Side-chain swaps in a nanobody designed against a Streptomyces acyl carrier protein

The target is an acyl carrier protein from Streptomyces, or possibly one domain of it. Proteins of this family hold growing acyl chains during fatty acid and polyketide synthesis. The binding site is a strongly acidic stretch of short helices and loops, where carboxylates lie among a few nonpolar side chains. The binder is a 116-residue nanobody, numbered sequentially along its chain and not by an antibody scheme. All structures and binding changes described here come from computation, and none has been measured in the laboratory.

Target sequence: MTYYTAVRGAISALGFEDDQILPEARLRGDLELDSTELVEVSLQLQRDLGIEVKLELADDLTIADVCRIVEEAGQTTSDAGQQAG

Starting nanobody sequence: QVQLVESGGGLVRTGGSLRLSCAASGSISSSSLRKWYRQAPGLQREWIATILRSGLTNYASSVEGRFTGSRENEETVYLYLNNLEPEDTAVYYCEVRDLRRRESYWGQGTQVTVSS

The two are predicted to dock like this:
């Protein structure tokens, strides 16, 4: 399972259609997620991947940005016994 | 209520180009998607492009590389049709998709005819 697949799935679960879920699409500027929906994405990612991430709506992240954040958090979590986050 | 007007269709030769316009008016939500479809005689309506608010555009594989979507503003988008082939002959429709209300509004379409 790729991080992109999980992120795409979390956004799709909010009712967004596949043809609008592009790596370059901005969560705020293109998809117009509100803060409640962004929290729901974070919660779904935690359920699906076991990865806790904090996403900021003000940053107007792209889907690709979210994937990068999740990947970095996953590496930190999987190495947590050796590293401070 | 949203009203849509497509325009810019016409008759062109193979290899030609056209620019289609889609102008929307009325209560357009900021979360609304603008999509292009086409329907050839005897076939089902085919999705061809989705234009996001920023102008970022997703394309069906059948037209990728030849068609370009763009957004002028919240009301008006374009579809540039390049290297047209007879198989592109269809009525082209624009849709405003309001995701939050789960509503769709359609125009009457604009005819594109590509001759050999």

In the starting model, binder Lys35 forms salt bridges with target Glu17 and Asp19, while Trp47, Thr50 and Asn58 also gather around Asp19. Binder CDR2 lies along the target from Gln20 to Glu32, with CDR1 adding contacts at both ends of that stretch, and CDR3 reaches Phe16 and Glu17. Every swap is made in the binder. Each mutant is built from, and compared with, the best design so far, called the reference, which is initially the starting nanobody.

With Arg53His, the predicted affinity of the binder for the target falls sharply. In the reference, this CDR2 arginine lies against target Glu32 and forms a salt bridge with it. Histidine is shorter and mostly uncharged at neutral pH, so loss of that pairing is a plausible cause. The mutant has no reliable modelled pose from which to read new contacts.

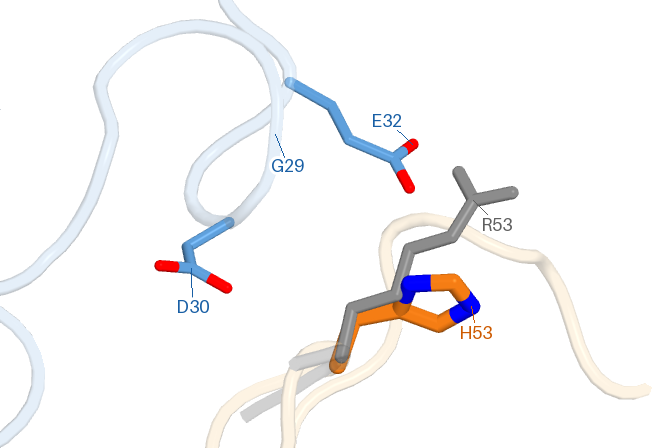
Arg53His near target Gly29, Asp30 and Glu32, with the old side chain in gray, the new one in orange and target residues in blue. These views use one predicted model apiece and draw its polar contacts as dashes; a bond that most other predictions lack is treated as absent in the text.

Relative to the reference, the combination of Thr50Tyr, Ser54Tyr, Arg97Tyr and Arg100Leu is predicted to strongly disfavor complex formation. In CDR2, Thr50 and Ser54 originally hydrogen-bond to target Asp19 and Asp30, respectively. In CDR3, Arg97 pairs with Glu17 and Arg100 grazes Glu32. The set puts large rings in place of small hydroxyl side chains and removes positive charge facing an acidic surface. Either could be costly, but the swaps cannot be separated and the mutant's placement is uncertain.

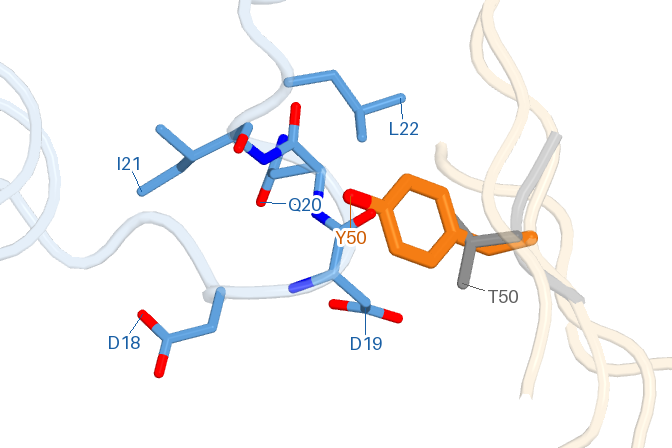
Thr50Tyr, with the mutant laid onto the reference pose, beside target Asp18, Asp19, Gln20, Ile21 and Leu22.

The mutant carrying Ser31Ile, Leu33Ser, Arg97Thr and Arg100His is a weaker predicted binder than the reference. Before the swaps, CDR1 Ser31 makes a backbone hydrogen bond to target Glu32, and Leu33 rests on Gln20. Serine at 33 offers less packing surface, and threonine at 97 cannot keep the salt bridge to Glu17. These are possible explanations only, as no dependable pose emerges.

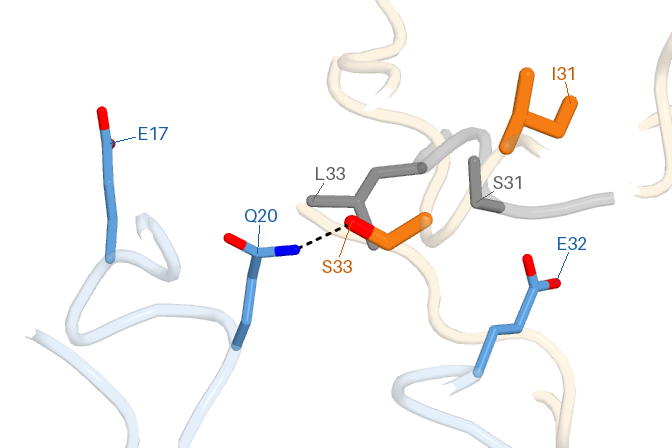
Leu33Ser and Ser31Ile, shown with target Glu17, Gln20 and Glu32.

The main point about Ser30Asn, Leu33Tyr, Leu52Arg and Leu56Asn together is that they greatly weaken the modelled interaction. In the reference, Ser30 hydrogen-bonds to target Glu32, and the CDR2 leucines supply nonpolar packing, Leu52 against Gln20 and Asp30, and Leu56 against Leu22, Glu24 and Ala25. Making both leucines polar may undo that fit, even though arginine complements the target's overall charge. The new contacts are unresolved, and no single swap can be blamed.

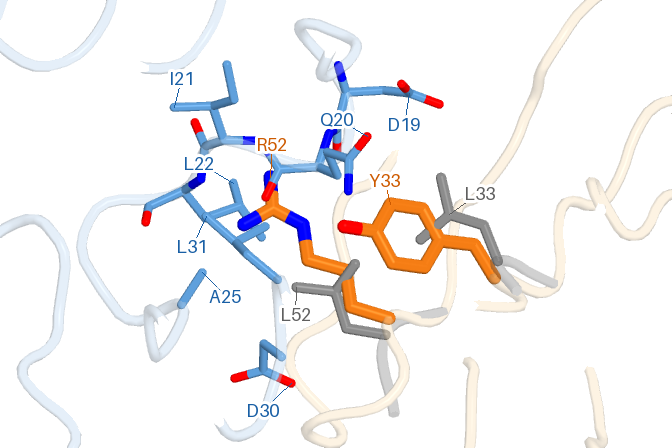
Leu52Arg and Leu33Tyr, with the mutant overlaid on the reference pose, near target Asp19, Gln20, Leu22, Ala25 and Asp30.

For Thr50Asn, the computed effect on binding is unfavorable. Threonine here both hydrogen-bonds to target Asp19 and packs against it. Asparagine can also donate a hydrogen bond, but it has a different reach and lacks the methyl group. Although the mutant cannot be placed with confidence, the result suggests that shape matters here as well as polarity.

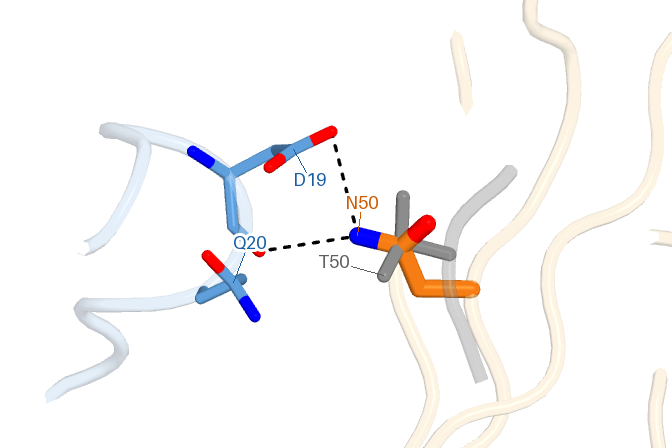
Thr50Asn beside target Asp19 and Gln20.

Given Leu56Phe, the mutant is expected to fall far short of the reference in binding the target. Leu56 sits against target Leu22, Glu24 and Ala25, and phenylalanine keeps the nonpolar character while adding a larger, flat ring. The patch may suit the size and branching of leucine, though there is no trustworthy pose in which to check for a clash.

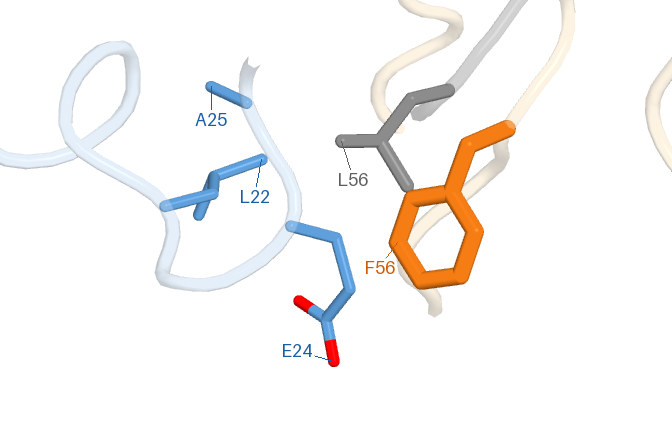
Leu56Phe with target Leu22, Glu24 and Ala25.

With Leu33Phe, Leu52Val, Thr57His and Arg102Lys, predicted affinity drops steeply. Thr57 in CDR2 only brushes target Leu22 in the reference, and Arg102 in CDR3 has no persistent contact. The other swaps enlarge one side chain that touches Gln20 and shorten another, and valine at 52 may no longer span Gln20 and Asp30. The binding mode is undefined, and the outcome is no verdict on any swap individually.

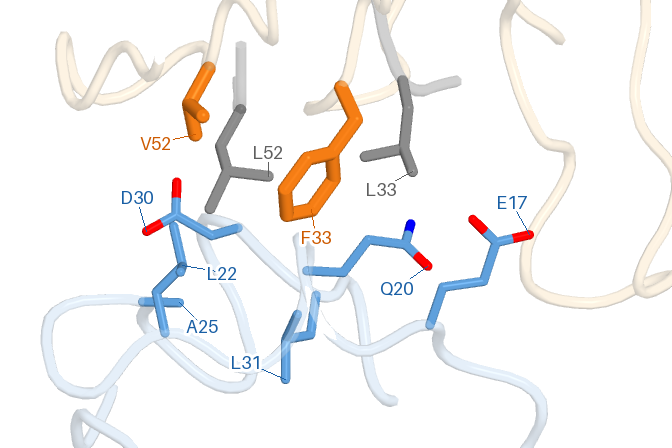
Leu33Phe and Leu52Val among target Glu17, Gln20, Leu22, Ala25, Asp30 and Leu31.

Compared with the reference, Arg34Met, Arg53Ser, Ser54Thr and Arg101Leu appear in the model to strongly disfavor the complex. Neither Arg34 in CDR1 nor Arg101 in CDR3 touches the target consistently, but their removal makes the binder less positive. Serine at 53 gives up the salt bridge to Glu32, and threonine at 54 adds a methyl group beside the hydrogen bonds to Asp30. No firm pose is available to distinguish these effects.

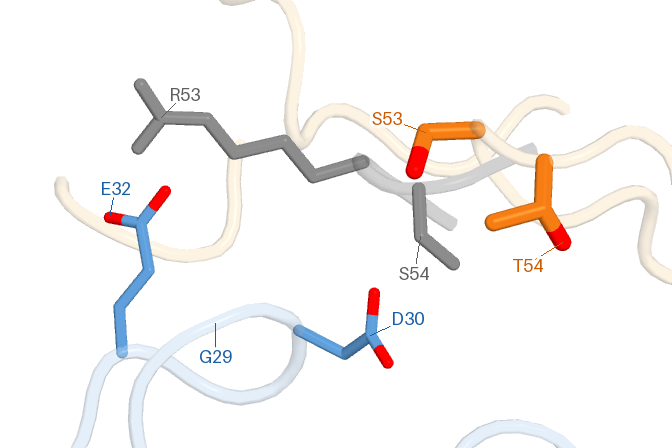
Arg53Ser and Ser54Thr near target Gly29, Asp30 and Glu32.

The Arg53Trp mutant, set against the reference, is predicted to be a much weaker binder. Tryptophan offers ample packing surface but no charge to pair with target Glu32, and the mutant has no settled placement. Bulk alone does not seem to replace what arginine provides in this setting.

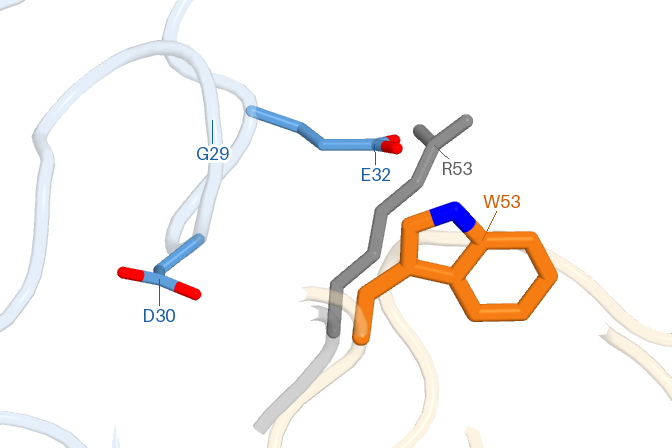
Arg53Trp beside target Gly29, Asp30 and Glu32.

Taken together, Arg34Trp, Arg53Ser, Ser54Thr and Arg101Thr markedly weaken the predicted interaction. This set again alters the side chains facing target Glu32 and Asp30, with different replacements at the noncontacting positions 34 and 101, and again gives no reliable pose. The similar outcome points toward what the sets share, namely the CDR2 swaps and the loss of positive charge, without deciding between them.

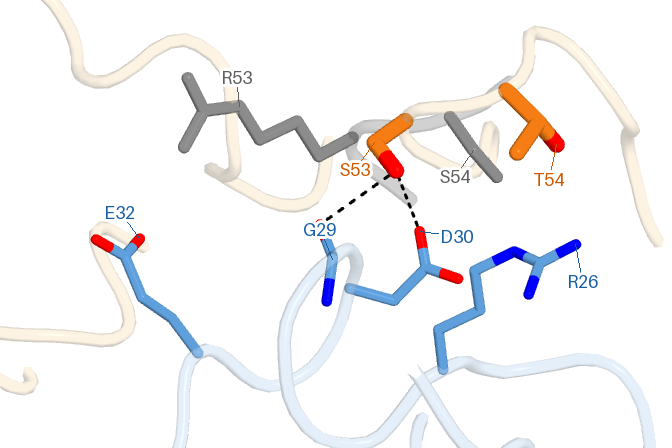
Arg53Ser and Ser54Thr with target Arg26, Gly29, Asp30 and Glu32.

For Leu99Ile, the computed effect on binding is strongly favorable. In CDR3, leucine packs against target Phe16 and Glu17, whereas isoleucine retains only the Glu17 contact, so the contacts do not explain the gain. Isoleucine branches closer to the backbone and might steady the loop, but this is conjecture. The mutant becomes the reference, and Ile99 is carried forward.

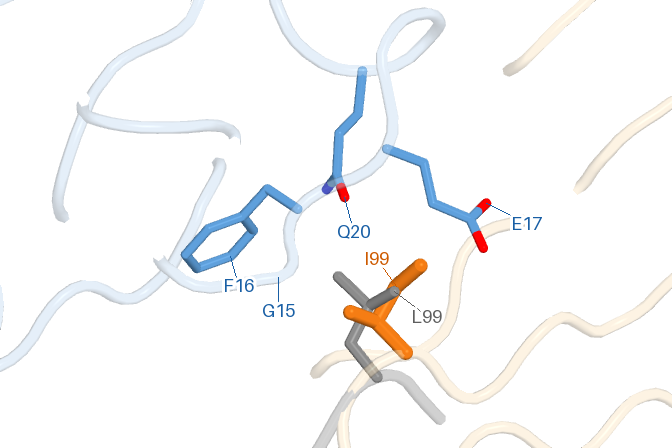
Leu99Ile with target Gly15, Phe16, Glu17 and Gln20.

Given Arg53Gln, the mutant is expected to bind far less well than the new reference. Glutamine keeps part of arginine's length and can donate hydrogen bonds, but it cannot form the salt bridge to target Glu32. Its placement is uncertain, and a neutral polar side chain appears insufficient as a lone change.

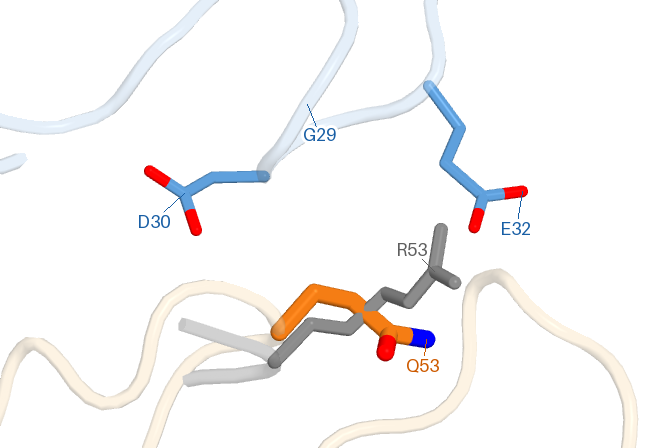
Arg53Gln near target Gly29, Asp30 and Glu32.

With Arg53His, now made alongside Ile99, predicted affinity falls by a large margin. Here the new contacts can be read: the histidine only skims target Gly29 and Asp30, and both the packing and the salt bridge at Glu32 are gone. It seems to surrender arginine's interactions and gain little in return.

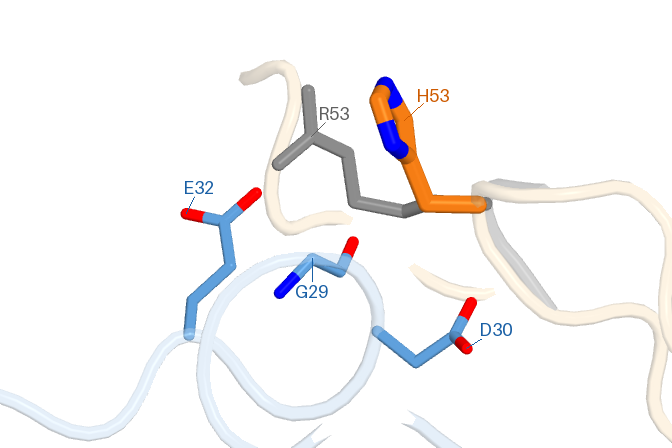
Arg53His in the Ile99 background, with target Gly29, Asp30 and Glu32.

Relative to the reference, the combination of Ser30Arg, Leu33Phe, Arg53His and Thr57Phe is predicted to favor complex formation. Arg30 turns a hydrogen bond with target Glu32 into a salt bridge. His53 packs against Asp30, Leu31 and Glu32 and makes a main-chain hydrogen bond with the backbone of Asp30. Phe33 keeps the Gln20 contact and reaches Phe16, while Phe57, like the threonine before it, hardly meets Leu22. Elsewhere, binder Lys35 gains packing on Asp19, Leu52 gains Ala25, Ile99 shifts from Glu17 to Phe16, and Arg100 loses a hydrogen bond to the Glu32 backbone.

Because Arg53His alone is strongly unfavorable in the same background, the accompanying swaps must change the balance. One reading is that Arg30 takes over the pairing with Glu32 and leaves histidine free to pack, although no mutant isolates this. All four swaps are carried into the new reference.

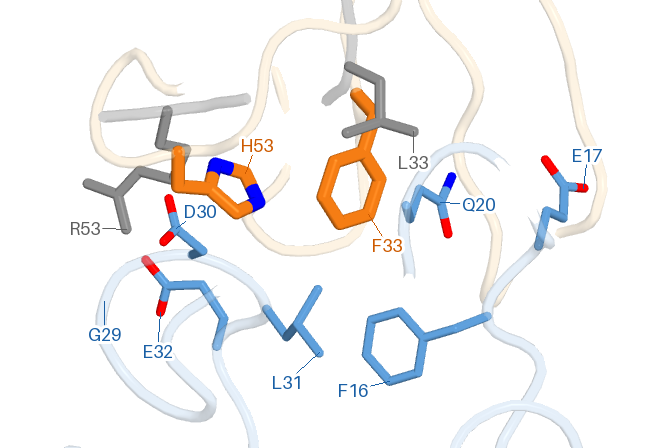
Arg53His and Leu33Phe with target Phe16, Glu17, Gln20, Gly29, Asp30, Leu31 and Glu32.

The Ile99Phe mutant is a weaker predicted binder than this reference. Isoleucine here rests on target Gly15 and Phe16, and phenylalanine extends that contact to Glu17 and Gln20. Binder His53 gains a backbone hydrogen bond to Asp30, but Phe33 loses its packing on Phe16. The two binder rings may compete for the same surface, so a broader contact at one position need not improve the whole. Ile99 is retained.

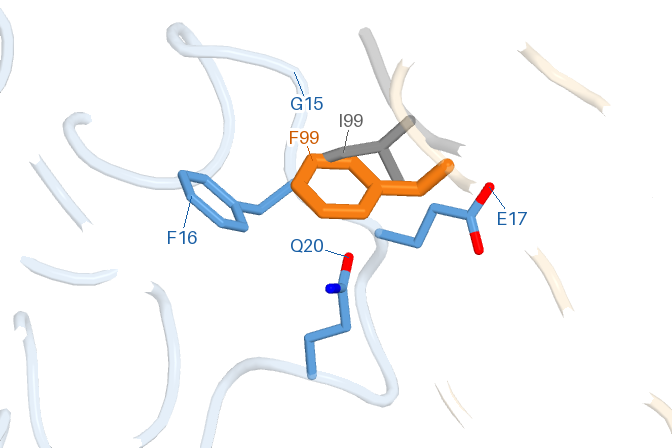
Ile99Phe beside target Gly15, Phe16, Glu17 and Gln20.

In combination, Arg30Gly, Leu52Ala, His53Arg and Arg97Phe severely weaken the modelled interaction. The swaps remove the side chains that form salt bridges from position 30 to target Glu32 and from 97 to Glu17, and trim the leucine that covers Gln20, Ala25 and Asp30. Restoring arginine at 53, where histidine packs along Asp30 to Glu32, does not rescue the set. No credible pose results, and the individual costs are unknown.

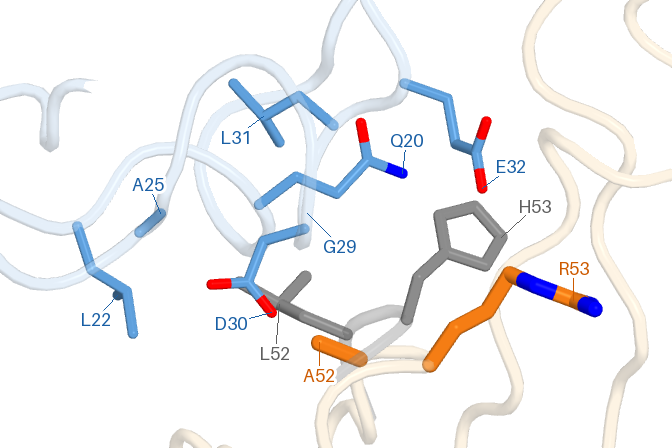
Leu52Ala and His53Arg, with the mutant superposed on the reference pose, near target Gln20, Ala25, Asp30, Leu31 and Glu32.

The best design overall carries Ser30Arg, Leu33Phe, Arg53His, Thr57Phe and Leu99Ile. It is predicted to bind far better than the starting nanobody, and its interface is modelled with moderate confidence.

Final nanobody sequence: QVQLVESGGGLVRTGGSLRLSCAASGSISRSSFRKWYRQAPGLQREWIATILHSGLFNYASSVEGRFTGSRENEETVYLYLNNLEPEDTAVYYCEVRDIRRRESYWGQGTQVTVSS

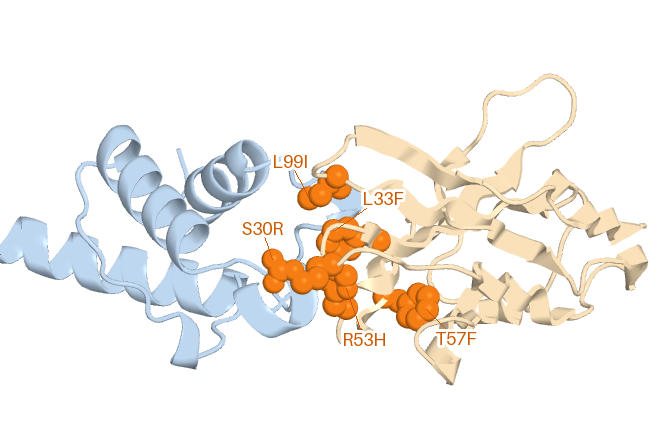
The whole final complex, with the target in pale blue, the binder in pale orange and side chains that differ from the start as orange spheres.

The predictions favor a binder that sets positive charges opposite particular target carboxylates: Lys35 at Glu17 and Asp19, Arg97 at Glu17, Arg100 at Glu37, and an arginine at Glu32, supplied from position 30 in the best design. Small hydroxyl side chains at binder positions 50 and 54 suit target Asp19 and Asp30, with Trp47 and Asn58 completing the surroundings of Asp19. Leucines at 52 and 56 cover the surface around target Gln20, Leu22 and Ala25. Near target Phe16, isoleucine is preferred at 99, and phenylalanine at 33 fits as part of the best combination. The predictions argue against replacing Arg53 without another partner for Glu32, against asparagine at 50, and against phenylalanine at 56 or 99. Shrinking Leu52 or removing Arg97 also looks unpromising, although that evidence comes only from combined swaps.